Mutating a minibinder against a RING-type domain-containing protein

The target is a RING-type domain-containing protein from Bacteroidota.

Target sequence: MAEVRIACPKCDWEPDGKPYWSCTCGHVWNTFDTGGRCPACKKQWEWTQCVVHAGGCLAMSPHLDWYRGLDEWLEEEISKIEVIVETS

Starting binder sequence: MSREARKLAILIERVESRPLKALLETLHEWYVEEGGEGSIVAFLRRKREEIAERMAEEMRRGSAAAARNAPRPPSQ

The two are predicted to dock like this:
Amino acid sequence: MAEVRIACPKCDWEPDGKPYWSCTCGHVWNTFDTGGRCPACKKQWEWTQCVVHAGGCLAMSPHLDWYRGLDEWLEEEISKIEVIVETS
Amino acid sequence: MSREARKLAILIERVESRPLKALLETLHEWYVEEGGEGSIVAFLRRKREEIAERMAEEMRRGSAAAARNAPRPPSQ
């Protein structure tokens, strides 16, 4: 069964919920709470650096690559959804 | 919107992982904003390729611009 695991694609460090990431606007947040979007200025961040001082590494990777197994999981889950078309 | 967009909305409701739910909401917004056509998985693959290419380009131009996307401790 496919599952999505959020982890650094280089060192496998798993985010712990703390707000390690900063936007150019100065806001600091947990980028995984928002899919990479700064909640203050709405800038979408396309890559995310790992957090070496929390046990990770220095690598910078595309944000989507942190979602391990995402493509396979999404394909499977979407195929399982049998939706009666809602016209209202 | 499209049947794919409706399926994704249903999936988002069912997901228990808060971070995964947030990413799927972002993907749904992108998909709809960009016309909402075709397979959502094909769309995701295309976005992944686009982001990887942009990252490689920014790395070639200079690490200072790329470093602005890096995590840092909150400052006073």

All structures and binding changes described here are computed by a structure prediction model rather than measured.

The first variant combines E29S, W30Y and I40V, which leave predicted affinity about unchanged. Ser29 gives up the salt bridge to the target's Arg37, Tyr30 replaces tryptophan against its Gln44, and Val40 only grazes its Leu74, where isoleucine reached both Leu74 and Ile78. These lost contacts appear dispensable, and the starting design remains the current lead.

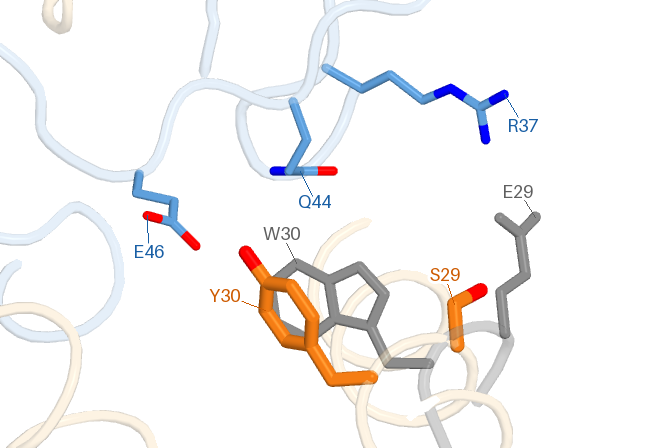
W30Y and E29S near target Arg37, Gln44 and Glu46, with old side chains in gray, new ones in orange and target residues in blue. These views use one predicted model apiece and draw its polar contacts as dashes; a bond that most other predictions lack is treated as absent in the text.

The L8E, L23W and E58S mutant should bind the target less avidly than the current lead. In the binder's second helix, Leu23 lies against the target's Leu64, Tyr67 and Leu70. Tryptophan adds Gly35 and His63 but loses Leu70, so its bulk may fit poorly. Glu8 also puts a charge near target Ile78, and Ser58 leaves target Trp47, so the cause is uncertain.

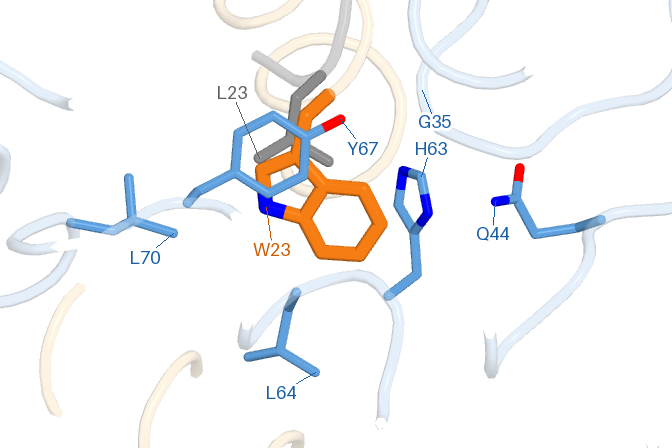
L23W among target Gly35, His63, Leu64, Tyr67 and Leu70.

With E58Q and A70Q, the binder's modelled hold on the target is essentially unchanged. Gln58 rests on the target's Trp47 as glutamate did, suggesting that the charge is unnecessary. In the binder's tail, Gln70 forms a backbone hydrogen bond to target Ser22, which alanine only brushed, without evident benefit.

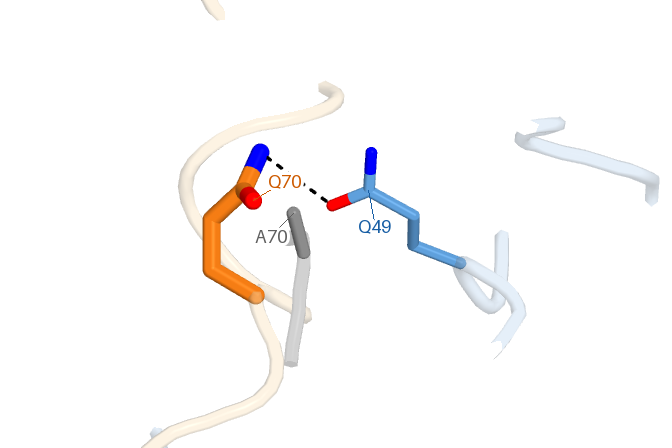
A70Q beside target Gln49.

For L11F, R14W and L20I, the model expects binding to fall. Phe11 adds Leu74 to the contacts leucine made along the target's C-terminal helix, and Trp14 reaches its Ile84. Ile20 keeps the target's Val4 and Trp73 and adds Ile6 and Tyr67. However, the binder's Ile10, Val15 and Ile40 all lose contacts with that helix, so the new shapes may disturb neighboring packing.

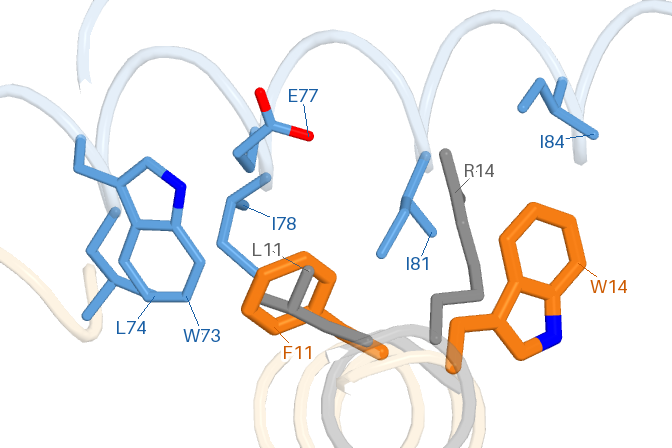
L11F and R14W along target Trp73, Leu74, Glu77, Ile78, Ile81 and Ile84.

With L20F and E29K, the binder is predicted to grip the target less well. Phe20 retains the target's Val4 and Trp73 and adds Leu70, while binder Ile40 slips off target Ile78. Lys29 turns the salt bridge with target Arg37 into a meeting of like charges. Since serine was tolerated at position 29, repulsion or the larger ring at position 20 is a likelier cause than the missing bridge.

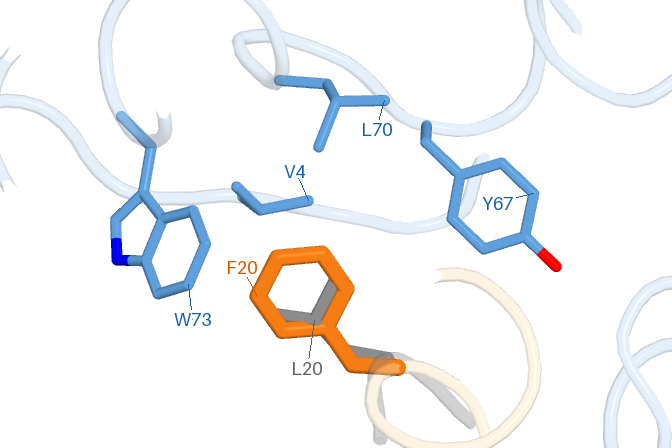
L20F among target Val4, Tyr67, Leu70 and Trp73.

The effect of K7L and N69K is to raise predicted affinity, and this variant becomes the current lead. In the binder's first helix, Leu7 keeps lysine's contacts with the target's Ile78 and Ile81 and adds Glu82, while nearby Arg3 gains salt bridges to the target's Glu82 and Glu86. Lys69 leaves target Trp45 and Trp47 and only skims Ser22 and Gln49. The first helix, now matching nonpolar with nonpolar and positive with negative, is the more plausible source of the gain.

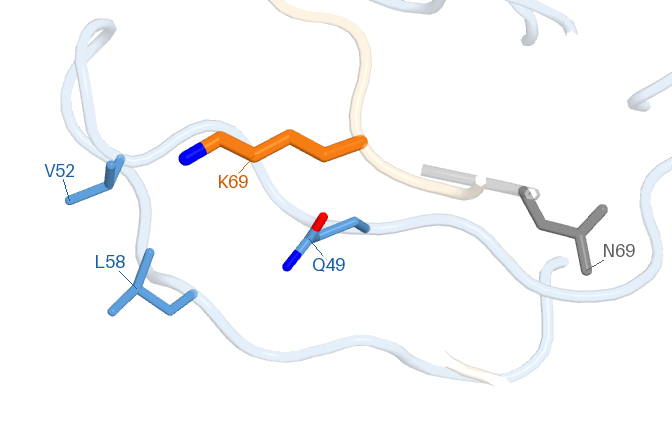
N69K near target Gln49, Val52 and Leu58, with the old binder overlaid on the new pose.

The T26N, A67L and R72L mutant should bind about as avidly as the current lead. Asn26 hydrogen-bonds to the target's backbone at Thr34 and Gly35, which threonine scarcely reached. Leu67 settles on the target's Trp21, Trp29, Thr31 and Trp45, where alanine had no stable contact, and Leu72 trades a glancing contact with target Tyr20 for His53. The contacts do not explain why these additions bring no gain.

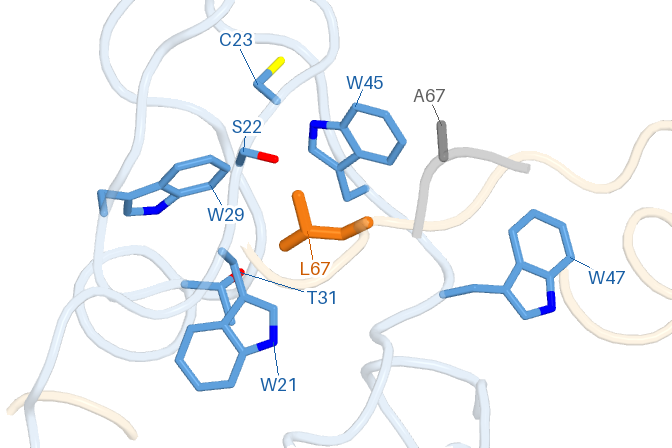
A67L near target Trp21, Trp29, Thr31 and Trp45, with the old binder overlaid on the new pose.

With R3Q, L8M and L20Q, the predicted hold on the target loosens sharply. Gln3 forfeits the salt bridges to the target's Glu82 and Glu86, while Met8, like leucine, stays peripheral. Gln20 keeps target Val4 but loses Trp73, and the adjacent binder Pro19 leaves target Ile6 and Phe32. Losing charge pairing and placing a polar amide in a hydrophobic patch could both contribute.

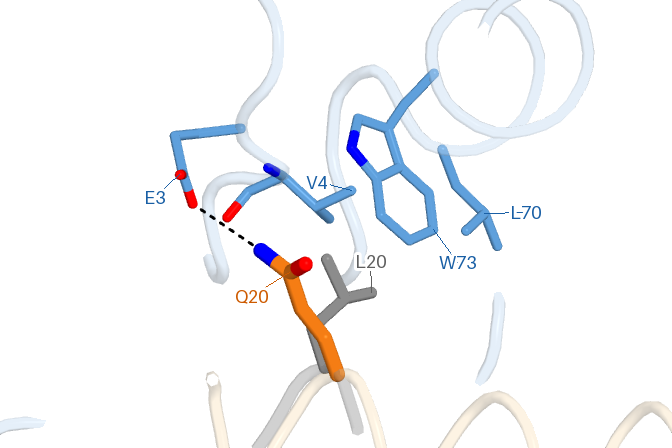
L20Q near target Glu3, Val4, Leu70 and Trp73.

For L20G and A64H, binding is expected to fall. Binder position 64 makes no lasting contact as either alanine or histidine, which points to position 20. Glycine has no side chain to offer the target's Val4 and Trp73 and may also destabilize the helix. Binder Pro19 again leaves target Ile6 and Phe32, and binder Leu23 leaves target Leu64, suggesting that Leu20 helps seat its neighbors.

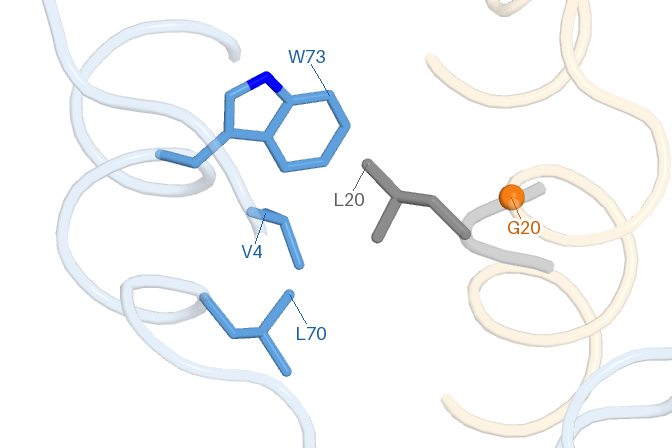
L20G opposite target Val4, Leu70 and Trp73.

With L7K, L27I and I51V, the binder grips the target less well in the model. Restored Lys7 still meets the target's Ile78 and Ile81, but binder Arg3 loses its salt bridges to Glu82 and Glu86, supporting the idea that Leu7 helps position it. Ile27 remains marginal, and the shorter Val51 no longer reaches target Leu64, which may add to the loss.

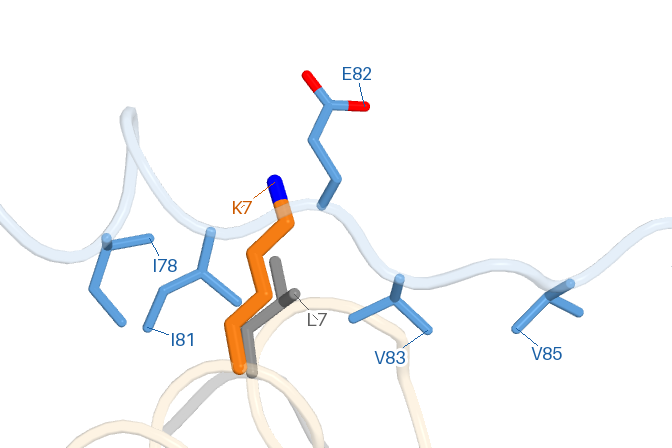
L7K beside target Ile78, Ile81, Glu82 and Val83.

Together, L11I, L20W and A22R lower predicted affinity substantially. Ile11 keeps leucine's partners and adds target Ile81, and Arg22 stays on target Thr34. Trp20 extends from the target's Val4 and Trp73 to Tyr67 and Leu70, but binder Pro19 is displaced from target Ile6 and Phe32, and binder Leu7 from target Ile78. The indole may be too large here, although its effect is not isolated.

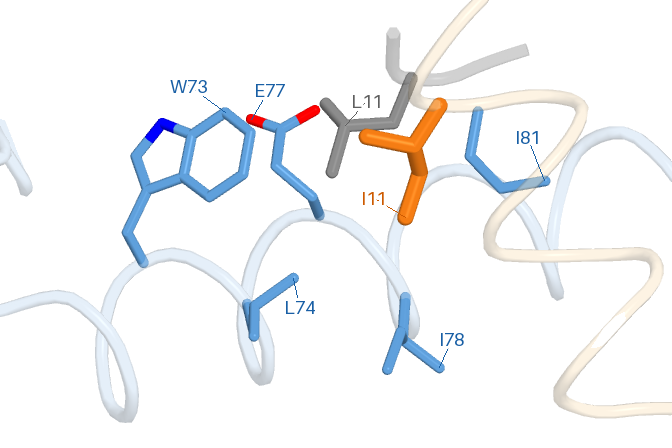
L11I against target Trp73, Leu74, Glu77, Ile78 and Ile81.

The L11S, E58R and K69E mutant should bind much as the current lead does. Ser11 loses the target's Trp73 and Ile78, keeping only Glu77, and Arg58 largely withdraws from its Trp47. In contrast, Glu69 replaces lysine's faint contacts with hydrogen bonds to the target's Gln49, Val52 and His53, and binder Arg14 pairs with target Glu77. Gains may offset losses, or position 11 may simply tolerate a small residue.

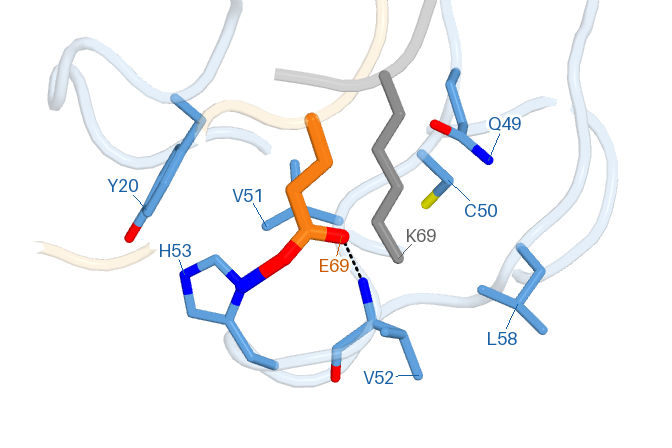
K69E near target Gln49, Val51, Val52 and His53.

With P74I and S75P, the modelled hold tightens, giving a new current lead. Neither original tail residue had a persistent contact. Ile74 now lies on the target's Tyr20 and Val28 and pairs with the backbone of Tyr20, while Pro75 rests on its His53. Binder Ala70 and Pro73 also gain contacts with the target strand at Thr48 and Gln49, so the benefit may come from seating the tail as a whole.

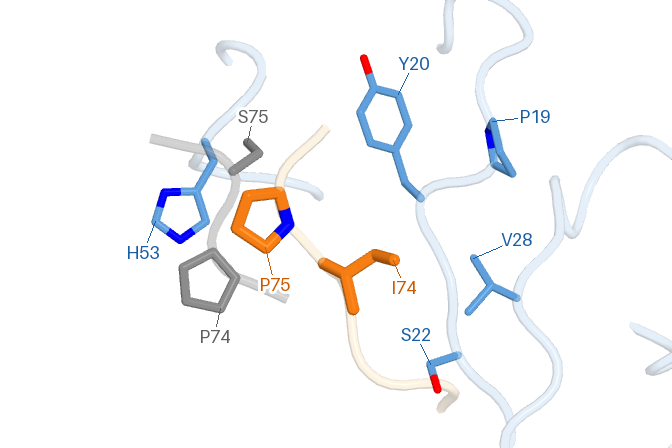
P74I and S75P near target Tyr20, Val28 and His53, with the old binder overlaid on the new pose.

For L23I, E58A and P71A, the model expects binding to rise, and all three mutations enter the current lead. Ile23 keeps the target's Leu64 and Tyr67 and adds Gly35, while position 58 has no stable contact before or after. Ala71 loses target Trp29 but stays on Trp21 and Trp45 and forms backbone hydrogen bonds with Trp47 and Gln49. Unlike proline, alanine has a backbone NH to donate, which plausibly helps the tail pair with this strand.

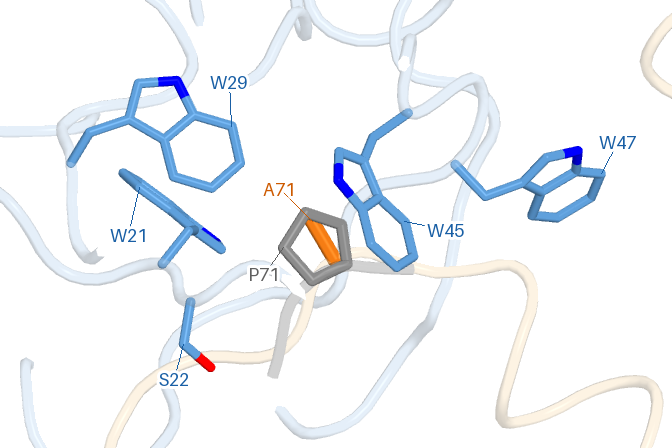
P71A among target Trp21, Trp29, Trp45 and Trp47.

With R18F and R68Q, the binder is predicted to grip the target about as well as before. Phe18 still lies against the target's Asp33 but cannot form arginine's salt bridge, and Gln68 grazes target Trp45 just as arginine did. The bridge appears to contribute little, and the current lead is retained.

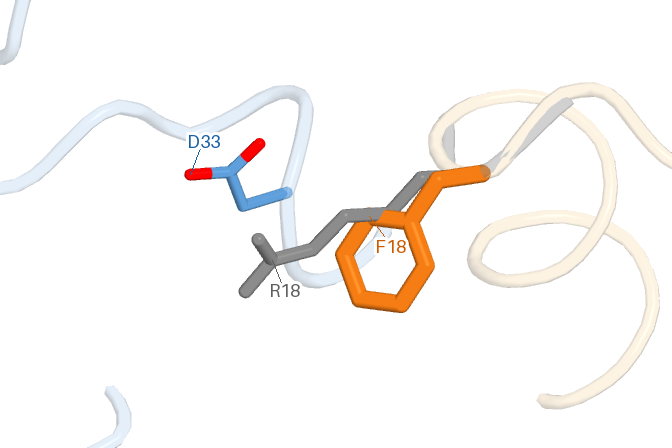
R18F beside target Asp33.

The pair H28F and I74P keeps predicted affinity roughly where it was. Binder position 28 stays clear of the target with either side chain. Pro74 touches target Ser22 but gives up isoleucine's contacts with Tyr20, Val28 and His53, while binder Arg45 gains a salt bridge to target Asp71. Ile74 therefore seems not to be essential in this background, and the earlier gain cannot be assigned to it alone.

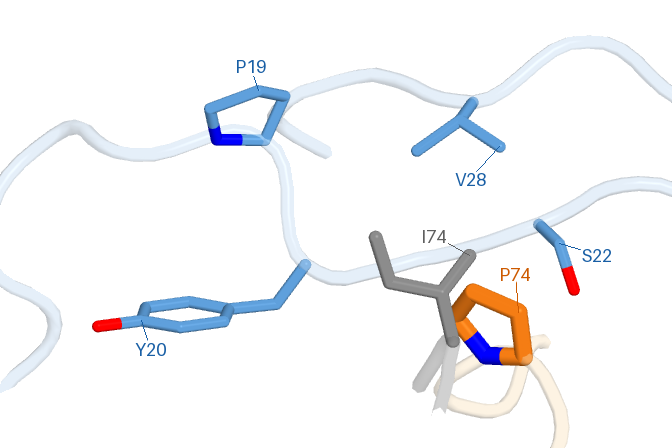
I74P near target Pro19, Tyr20, Ser22 and Val28.

The best design overall carries K7L, L23I, E58A, N69K, P71A, P74I and S75P. It is predicted to bind far better than the starting design, and its interface is modelled with confidence.

Final binder sequence: MSREARLLAILIERVESRPLKAILETLHEWYVEEGGEGSIVAFLRRKREEIAERMAEAMRRGSAAAARKAARPIPQ

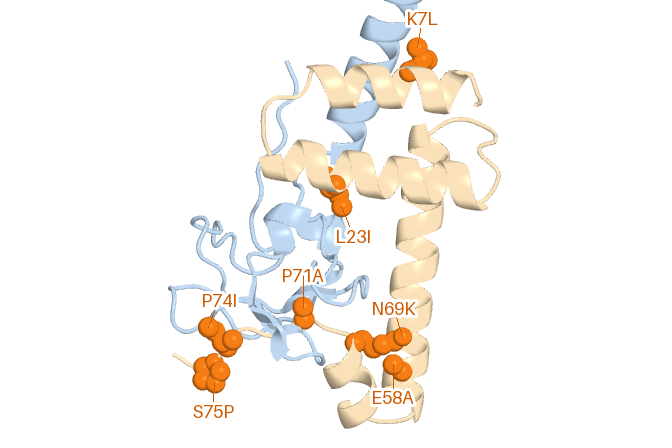
The final complex, with the target in pale blue, the binder in pale orange and side chains that differ from the start as orange spheres.

Because mutations were always combined, preferences at single positions remain inferences. The predictions favor medium-sized aliphatic side chains on the target's hydrophobic surface: Leu20 against its Val4 and Trp73, isoleucine or leucine at position 23 against its Leu64 and Tyr67, and Leu7 against its Ile78 and Ile81. The binder's Ile40, Val41 and Leu44 extend this packing across the target's Leu70, Leu74 and Ile78. They also favor Arg3 opposite the target's acidic Glu82 and Glu86. Salt bridges from binder Arg48 to target Asp65 and Asp71, and from binder Arg54 to target Glu46, are present in both the starting and final designs but untested. In the tail, the predictions favor alanine at position 71, with its backbone free to pair with the target's Trp47 and Gln49, and proline at position 75.

The predictions argue most consistently against replacing Leu20, since every variant doing so fares worse, whether the substitute is branched, aromatic, polar or glycine. More tentatively, they disfavor large aromatics at binder positions 11 and 23, and lysine at position 7 or opposite the target's Arg37. Position 58 accepts varied side chains, and added contacts are of little value if they unseat neighboring residues.